A phenylalanine jutted from one helix of the target, an adenylate kinase from Desulfurobacteriaceae, with glutamates and a lysine on one side of it and small hydrophobic residues on the other. A minibinder of 74 residues was modelled against this surface. All structures and binding changes described here were predicted by computation, and none was observed in an experiment.

Target sequence: MKITITGTPGTGKTTVANILSKKLNLPLFNISELVKKEKLYIEFDSERNAFVVDPEKLREFFHNKKHFIAEGLVAHYIPSDILIILRVNPKKIPERLAERNYTEEKVRENEEAEKFAVIATEAIEKSKAKRILHIDTTKRKPEDVVNLILEGIGGKEVFEEVDWLE

Starting binder sequence: MRKRKPFRIYIDDDPPFPNLSDESLEVIRLLIQRVVKKQSPENLKELVEFLSRRMVDPDGEEDVLEIAEEVLNE

A model of the two together, with the target as the first chain:
């Protein structure tokens, strides 16, 4: 079983992925860590302090893996059986990111990205997963999000309507 | 005619939000269409400014503005 988890920073991807990995006994890949450790990048963009990743190198890494959970901002570029898209009320993002050393500008950009559903829209458009789950985490504990994911794996349609625009 | 660039995805080491590129233009169109459909000029302005700041390719800002104009004329 191949599972991918994406979402704006602050939606709880890593926490949800860790719990799910333990429950399903699946290997877990944090894509940001993987890209650095396995050098799956083309170059480093010094102006943006960012690694430039070739999606083909990322896909090649997972090509022969039959069982995994992969989580990260670009997880939806990895072929999977199930893609999970996590959402959160943008007003919660500053507190969700408080422990990261992000500038106020970086936090605000992530709020805007979630408000306009940038990651979710890209994930739906680019994904070739057999099933897509779409989950609002705003008022849910991580364990409750995982339980809903497990229901979705079991065949329940889990695609919540989320619109943060006024 | 613009030639297709190698496909790239930016992942920050301790990220700001990933930057958008020419490979994102269809997604950008979908985002703009959603806001235009809601008839929210303020959200459209905010979205266009957000997208323009995040484009990494040299003509990225012009591409965003061109897409916005096309969507408004549909």
């Amino acid at each position: 079983m191949k599972i991918t988890i994406t979402g704006t920073p602050g939606t709880g991807k890593t926490t949800v992925a860790n719990i799910l990995s333990k429950k399903l006994n699946l290997p877990l890949f944090n894509i940001s860590e993987l890209v650095k450790k396995e050098k799956l990048y083309i170059e480093f963009d010094s102006e943006r302090n960012a690694f430039v990743v070739d999606p083909e190198k990322l896909r090649e890494f997972f090509h022969n893996k039959k069982h995994f959970i992969a989580e990260g901002l670009v997880a939806h570029y990895i072929p999977s059986d199930i893609l999970i898209i996590l959402r959160v009320n943008p007003k919660k993002i500053p507190e969700r990111l408080a422990e990261r050393n992000y500038t106020e500008e970086k936090v605000r950009e992530n709020e805007e990205a979630e408000k306009f559903a940038v990651i979710a829209t890209e994930a739906i458009e680019k994904s070739k997963a057999k099933r897509i789950l779409h989950i609002d985490t705003t008022k849910r504990k991580p364990e409750d999000v995982v339980n809903l994911i497990l229901e979705g794996i079991g065949g329940k349609e889990v695609f919540e309507e989320v619109d943060w625009l006024e | 005619m613009r030639k297709r660039k190698p496909f790239r995805i930016y992942i920050d080491d301790d990220p700001p939000f990933p930057n958008l590129s020419d490979e994102s233009l269809e997604v950008i169109r979908l985002l703009i269409q959603r806001v235009v459909k809601k008839q929210s000029p303020e959200n459209l302005k905010e979205l266009v400014e957000f997208l323009s700041r995040r484009m990494v390719d040299p003509d990225g800002e012009e591409d965003v503005l061109e897409i916005a104009e096309e969507v408004l004329n549909e």

That phenylalanine, target F116, lay against V35 of the binder's first helix and E46 and L47 of its second. Elsewhere, binder residues I9 to I11 formed a short strand, hydrogen-bonded through its backbone to target F51 and V53. Each trial was compared with the parent sequence, the best design up to that point.

Trial 1, I9->M, was predicted to be a neutral change. In the binder's strand, methionine kept the backbone bond to target V53 and the contacts with V74 and Y77, while its side chain leaned on V53 in place of P55. This patch seemed to accept either hydrophobic shape, and the parent sequence was retained.

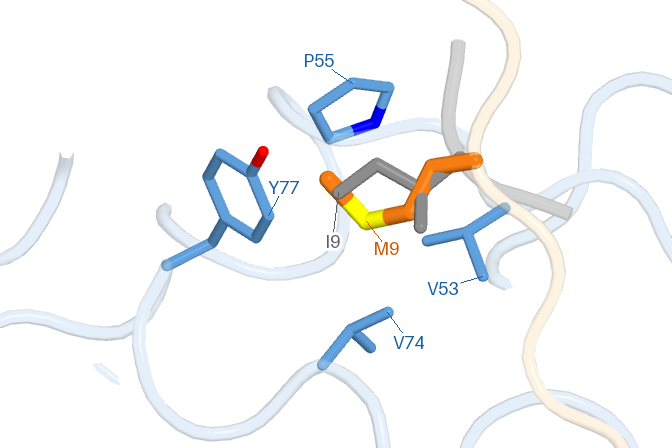
Binder edit I9->M, with the old side chain in gray, the new one in orange and target V53, P55, V74 and Y77 in blue. Throughout, dashed lines are the polar contacts of just the one model drawn; a bond that most other predictions lack is treated as absent in the text.

Trial 2 placed R34->K + F50->I on the binder; predicted affinity decreased relative to the parent sequence. In the first helix, lysine kept arginine's hydrogen bond to target T121 but lost the one to the F116 backbone. In the second, F50 had spanned target E109, E112, A113 and V118, whereas isoleucine reached only E112 and F116. Either loss could have contributed, and the pair was dropped.

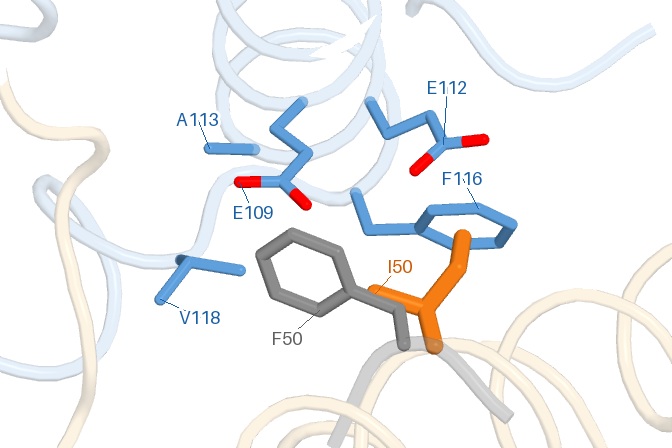
Binder edit F50->I beside target E109, E112, A113, F116 and V118.

Adding R34->M in trial 3 was expected to make binding no different. Methionine rested against target T121 without arginine's hydrogen bonds to T121 and F116. Those bonds therefore appeared replaceable, which cast suspicion on F50->I in the preceding trial without proving the case. R34 stayed.

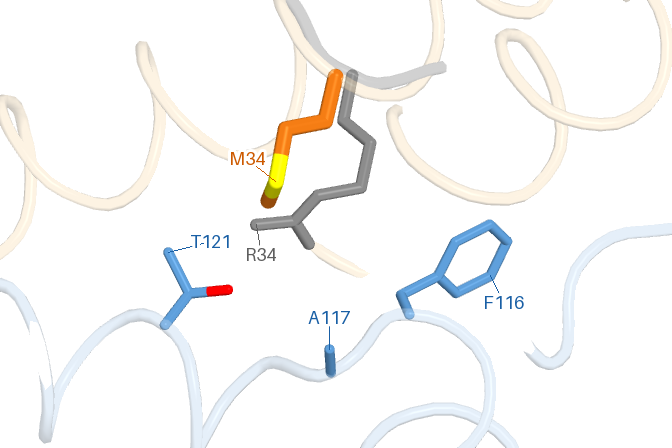
Binder edit R34->M near target F116, A117 and T121.

Trial 4, I11->V, was probably a neutral change according to the model. Valine preserved the strand's backbone bond to target F51 and its contact with V53, and touched target V35 instead of V74. A smaller branched side chain apparently served as well, but it was not carried forward.

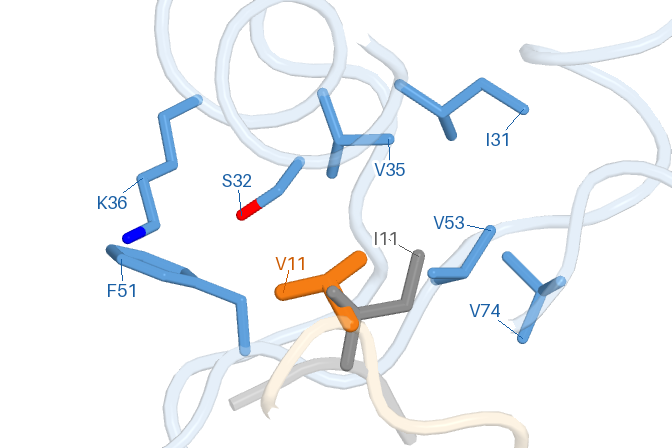
Binder edit I11->V among target residues including V35, F51, V53 and V74.

With E46->A in trial 5, computed affinity matched that of the parent sequence. The glutamate, on the binder's second helix, had formed a salt bridge with target K115 while sitting near the like charge of E112. Alanine shed both interactions and still touched F116, so the lost attraction and the relieved repulsion may have cancelled. E46 was kept.

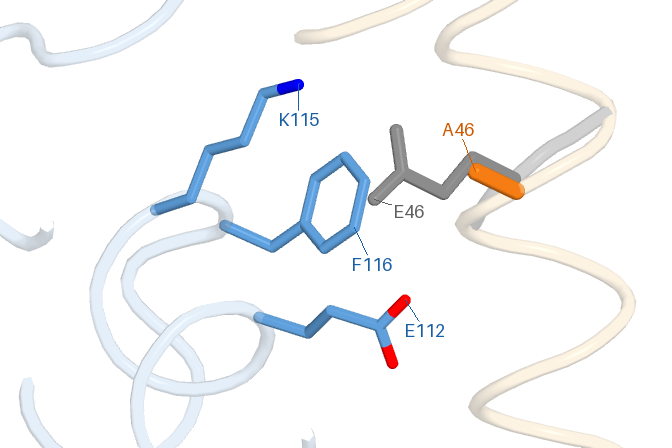
Binder edit E46->A facing target E112, K115 and F116.

Adding E46->Y in trial 6 was predicted to make binding weaker. Like alanine, tyrosine gave up the charged interactions and remained against target F116, so the local contacts did not explain the difference. The bulky ring may have shifted the binder, since its distant I11 and D13 lost contacts with the target. The edit was discarded.

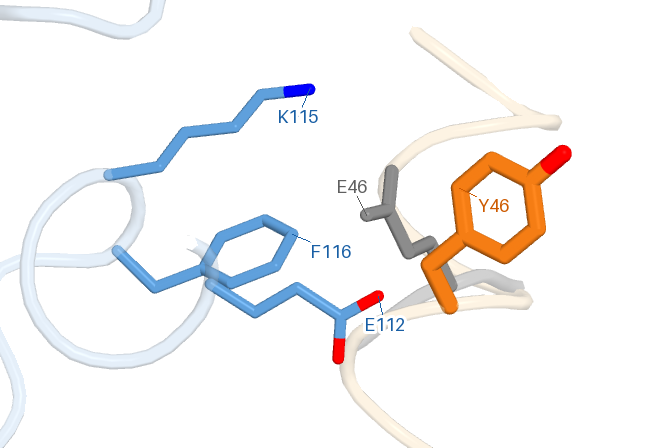
Binder edit E46->Y with target E112, K115 and F116.

Trial 7, L31->D, gave what was predicted to be a far worse binder. The leucine, in the first helix, had nestled against target V118 and T121, and the variant could not be placed reliably on the target at all. The likely reason was the cost of stripping water from a carboxylate at a largely nonpolar contact. L31 remained.

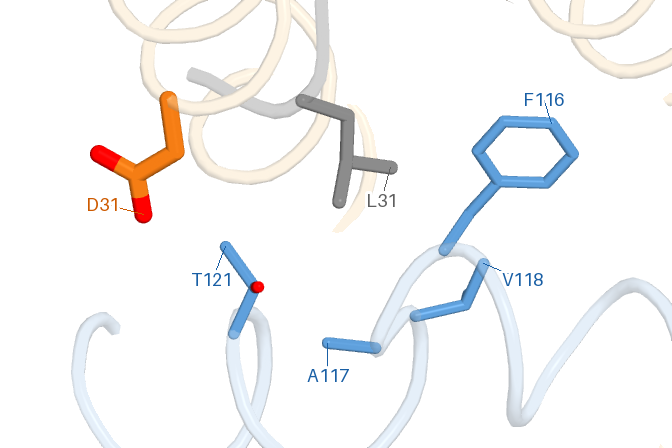
Binder edit L31->D, laid onto the parent sequence's pose, near target F116, A117, V118 and T121.

Trial 8 combined I11->M + N43->F; modelled affinity was about that of the parent sequence. Methionine lost the backbone bond to target F51 and lay against target S32 and V35. On the second helix, phenylalanine exchanged asparagine's hydrogen bond to target K115 for packing against K115, L165 and E166. The edits may have been individually harmless or may have offset each other, and neither was adopted.

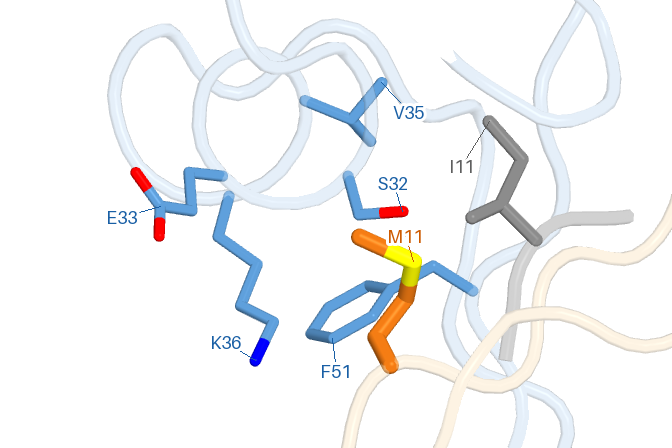
Binder edit I11->M, with the old binder laid onto the new pose, near target S32, E33, V35, K36 and F51.

Introducing E46->L in trial 9 was expected to leave binding much as it was. Leucine touched target F116 without the glutamate's attraction to K115 or repulsion from E112. Together with alanine and tyrosine, it suggested that the position could do without charge and tolerated aliphatic side chains better than a large ring. The parent sequence stood.

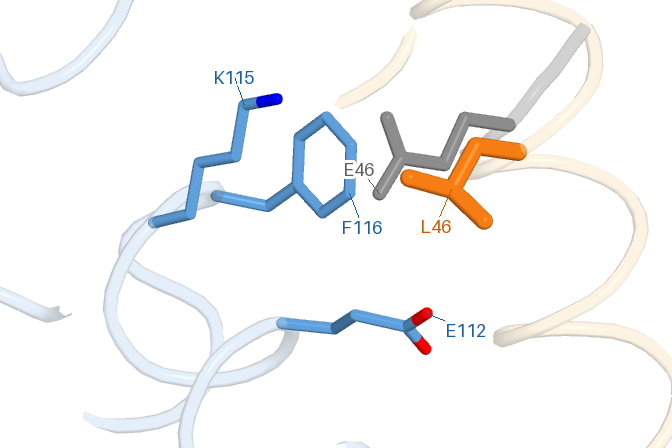
Binder edit E46->L alongside target E112, K115 and F116.

Trial 10, L47->R, was computed to give a much worse binder. L47 had pressed against target F116 from the second helix, and with arginine there no dependable bound arrangement emerged. A long, charged side chain presumably could not replace leucine as a nonpolar cover for the ring. The edit was rejected.

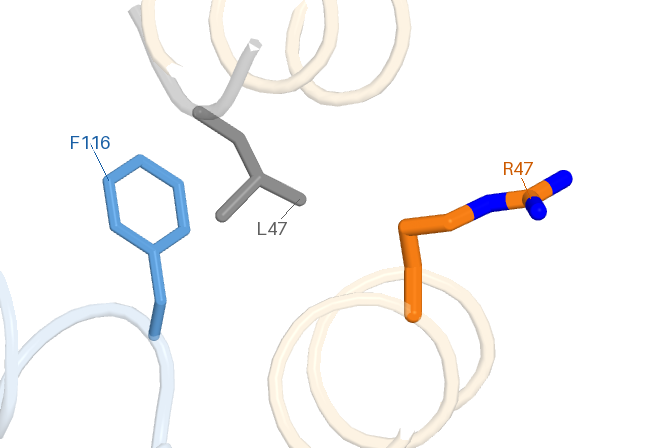
Binder edit L47->R, laid onto the parent sequence's pose, next to target F116.

With R34->V + F50->Y in trial 11, predicted affinity stayed level with the parent sequence. Valine lacked arginine's hydrogen bonds and only grazed target L165. Tyrosine covered target E109, E112 and A113 as phenylalanine had, though it missed V118. Set beside trial 2, this suggested that a ring at binder position 50 mattered more than arginine at 34. Neither edit was retained.

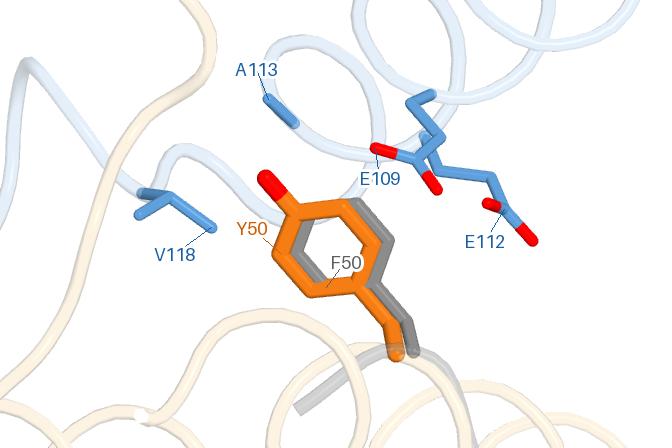
Binder edit F50->Y against target E109, E112, A113 and V118.

Adding D12->G in trial 12 was predicted to make binding tighter. This residue, in the loop after the binder's strand, only brushed the target around S32, N49 and A50 in either form. Its neighbours changed more: binder D13 left target K36 and F51 for a salt bridge with K106, binder P15 reached target N110, and binder Y10 reached target A50. Glycine's backbone freedom may have let the loop settle more comfortably. This variant became the parent sequence.

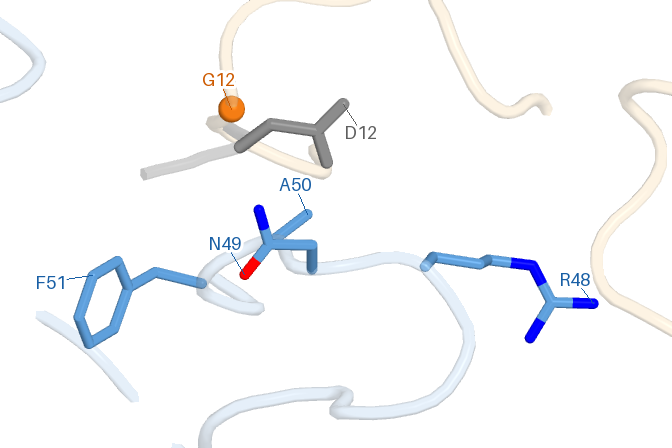
Binder edit D12->G near target R48, N49, A50 and F51.

Trial 13 placed R8->K + Y10->L on the binder; computed affinity fell relative to the new parent sequence. Just before the strand, lysine kept arginine's contacts with target I42, V52 and D54. Within it, leucine held target A50 and V52 but lost tyrosine's reach to D45 and R48. The smaller footprint at position 10 was the likelier cause, although the edits were not separated. Both were dropped.

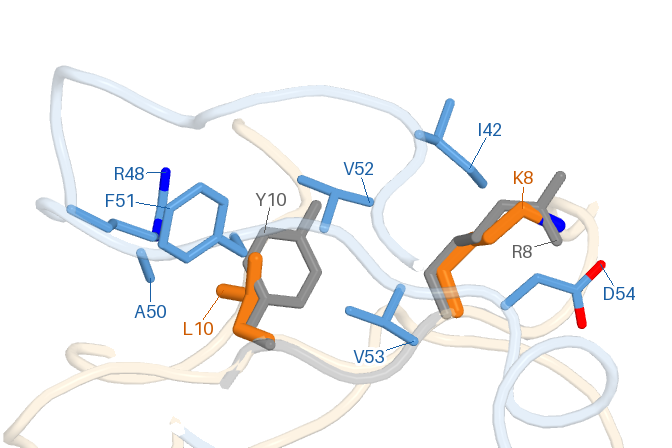
Binder edits R8->K + Y10->L with target residues including I42, R48, A50, V52 and D54.

Adding D14->G + E26->R in trial 14 was expected to tighten binding. On the first helix, E26 had paired with target K126 but lain close to the like charge of E125; arginine formed a salt bridge with E125 instead. In the loop, glycine gave up D14's salt bridge to target K106 and only skimmed L73 and N110. Better charge matching, a more pliable loop or both could have accounted for the gain. Both edits joined D12->G in the parent sequence.

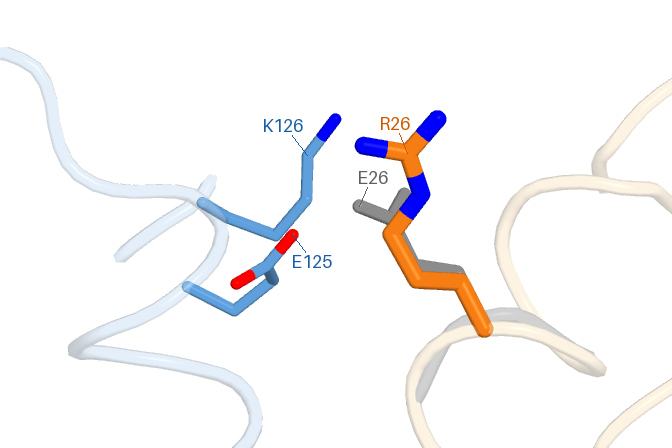
Binder edit E26->R opposite target E125 and K126.

Trial 15, Y10->K + G12->H, was modelled as a far worse binder. Lysine made a salt bridge with target D45 and still touched A50 and V52, but lost tyrosine's contact with R48, from which binder V56 also parted. Histidine leaned on target A50 where glycine had made only slight contact. Loss of the ring or of loop flexibility could have been responsible, and neither edit was kept.

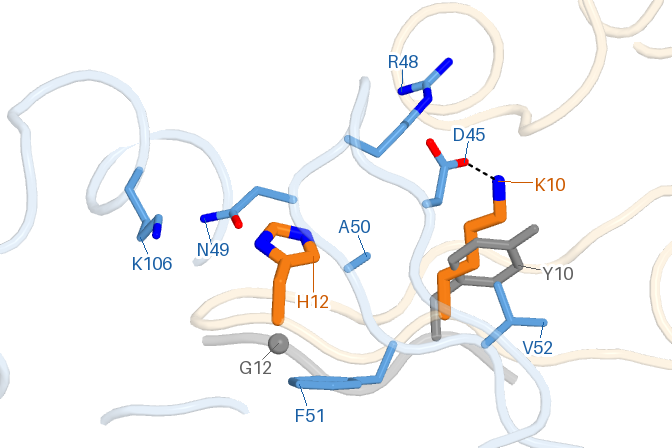
Binder edits Y10->K + G12->H among target residues including D45, R48, A50 and V52.

Trial 16 tested Y10->K alone; predicted affinity dropped far below that of the parent sequence. Lysine again paired with target D45, but it lost the ring's packing against R48 and A50 and brought a positive charge close to R48. This edit was thus enough for a large loss without the histidine, and a salt bridge seemed a poor substitute for a broad aromatic surface. Y10 stayed.

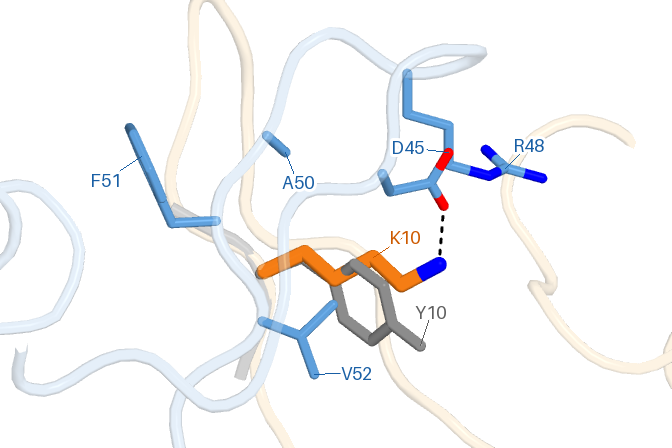
Binder edit Y10->K beside target D45, R48, A50, F51 and V52.

Adding Y10->F + F50->K in trial 17 was predicted to make binding much weaker. The model found no trustworthy placement, so there were no new contacts to read. One edit removed only a hydroxyl from the ring lying over target D45, R48, A50 and V52, while the other put a charge where a ring had covered target A113 and V118. The latter looked more disruptive, despite nearby target E109 and E112, but neither was tested alone. Both were discarded.

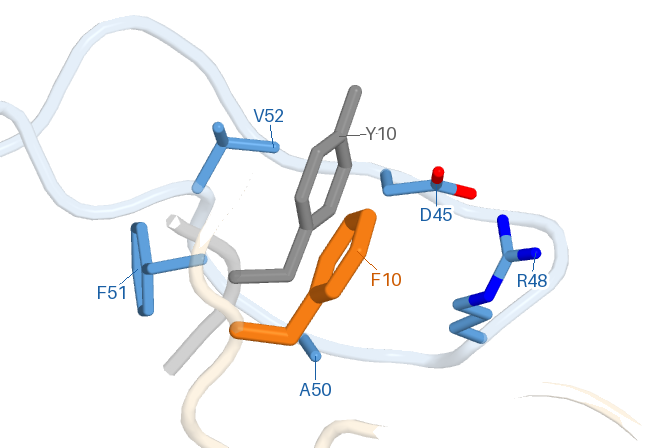
Binder edit Y10->F with target D45, R48, A50, F51 and V52.

The best design overall was that of trial 14, carrying D12->G + D14->G + E26->R. It was predicted to bind far better than the starting design, and its interface was modelled with confidence.

Final binder sequence: MRKRKPFRIYIGDGPPFPNLSDESLRVIRLLIQRVVKKQSPENLKELVEFLSRRMVDPDGEEDVLEIAEEVLNE

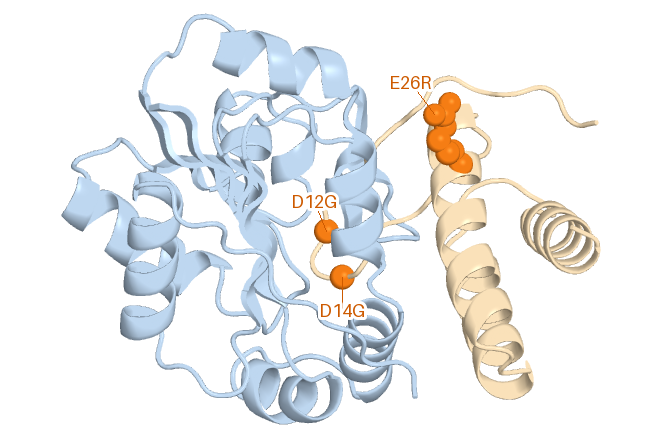
The whole final complex, with the target in pale blue, the binder in pale orange and the side chains that differ from the start as orange spheres.

Against this target, the predictions favored nonpolar cover for the helical surface around F116, V118 and T121, supplied by binder L31 and L47 and probably by an aromatic ring at position 50. Along the target strand they favored backbone pairing, with hydrophobic side chains at binder positions 9 and 11 and tyrosine at 10 lying across target D45, R48, A50 and V52. They also preferred glycine at binder position 12 and, as a pair, glycine at 14 with arginine at 26 facing target E125.

Binder positions 34 and 46 were more forgiving, accepting methionine at the former and alanine or leucine at the latter. The substitutions to avoid, by the same predictions, were aspartate at 31, arginine at 47, lysine at 10 and, less severely, tyrosine at 46. On the evidence of paired edits, nonaromatic residues at 50 and leucine at 10 were also suspect. Every variant that put a charge in place of binder Y10, L31, L47 or F50 was computed to bind far more weakly.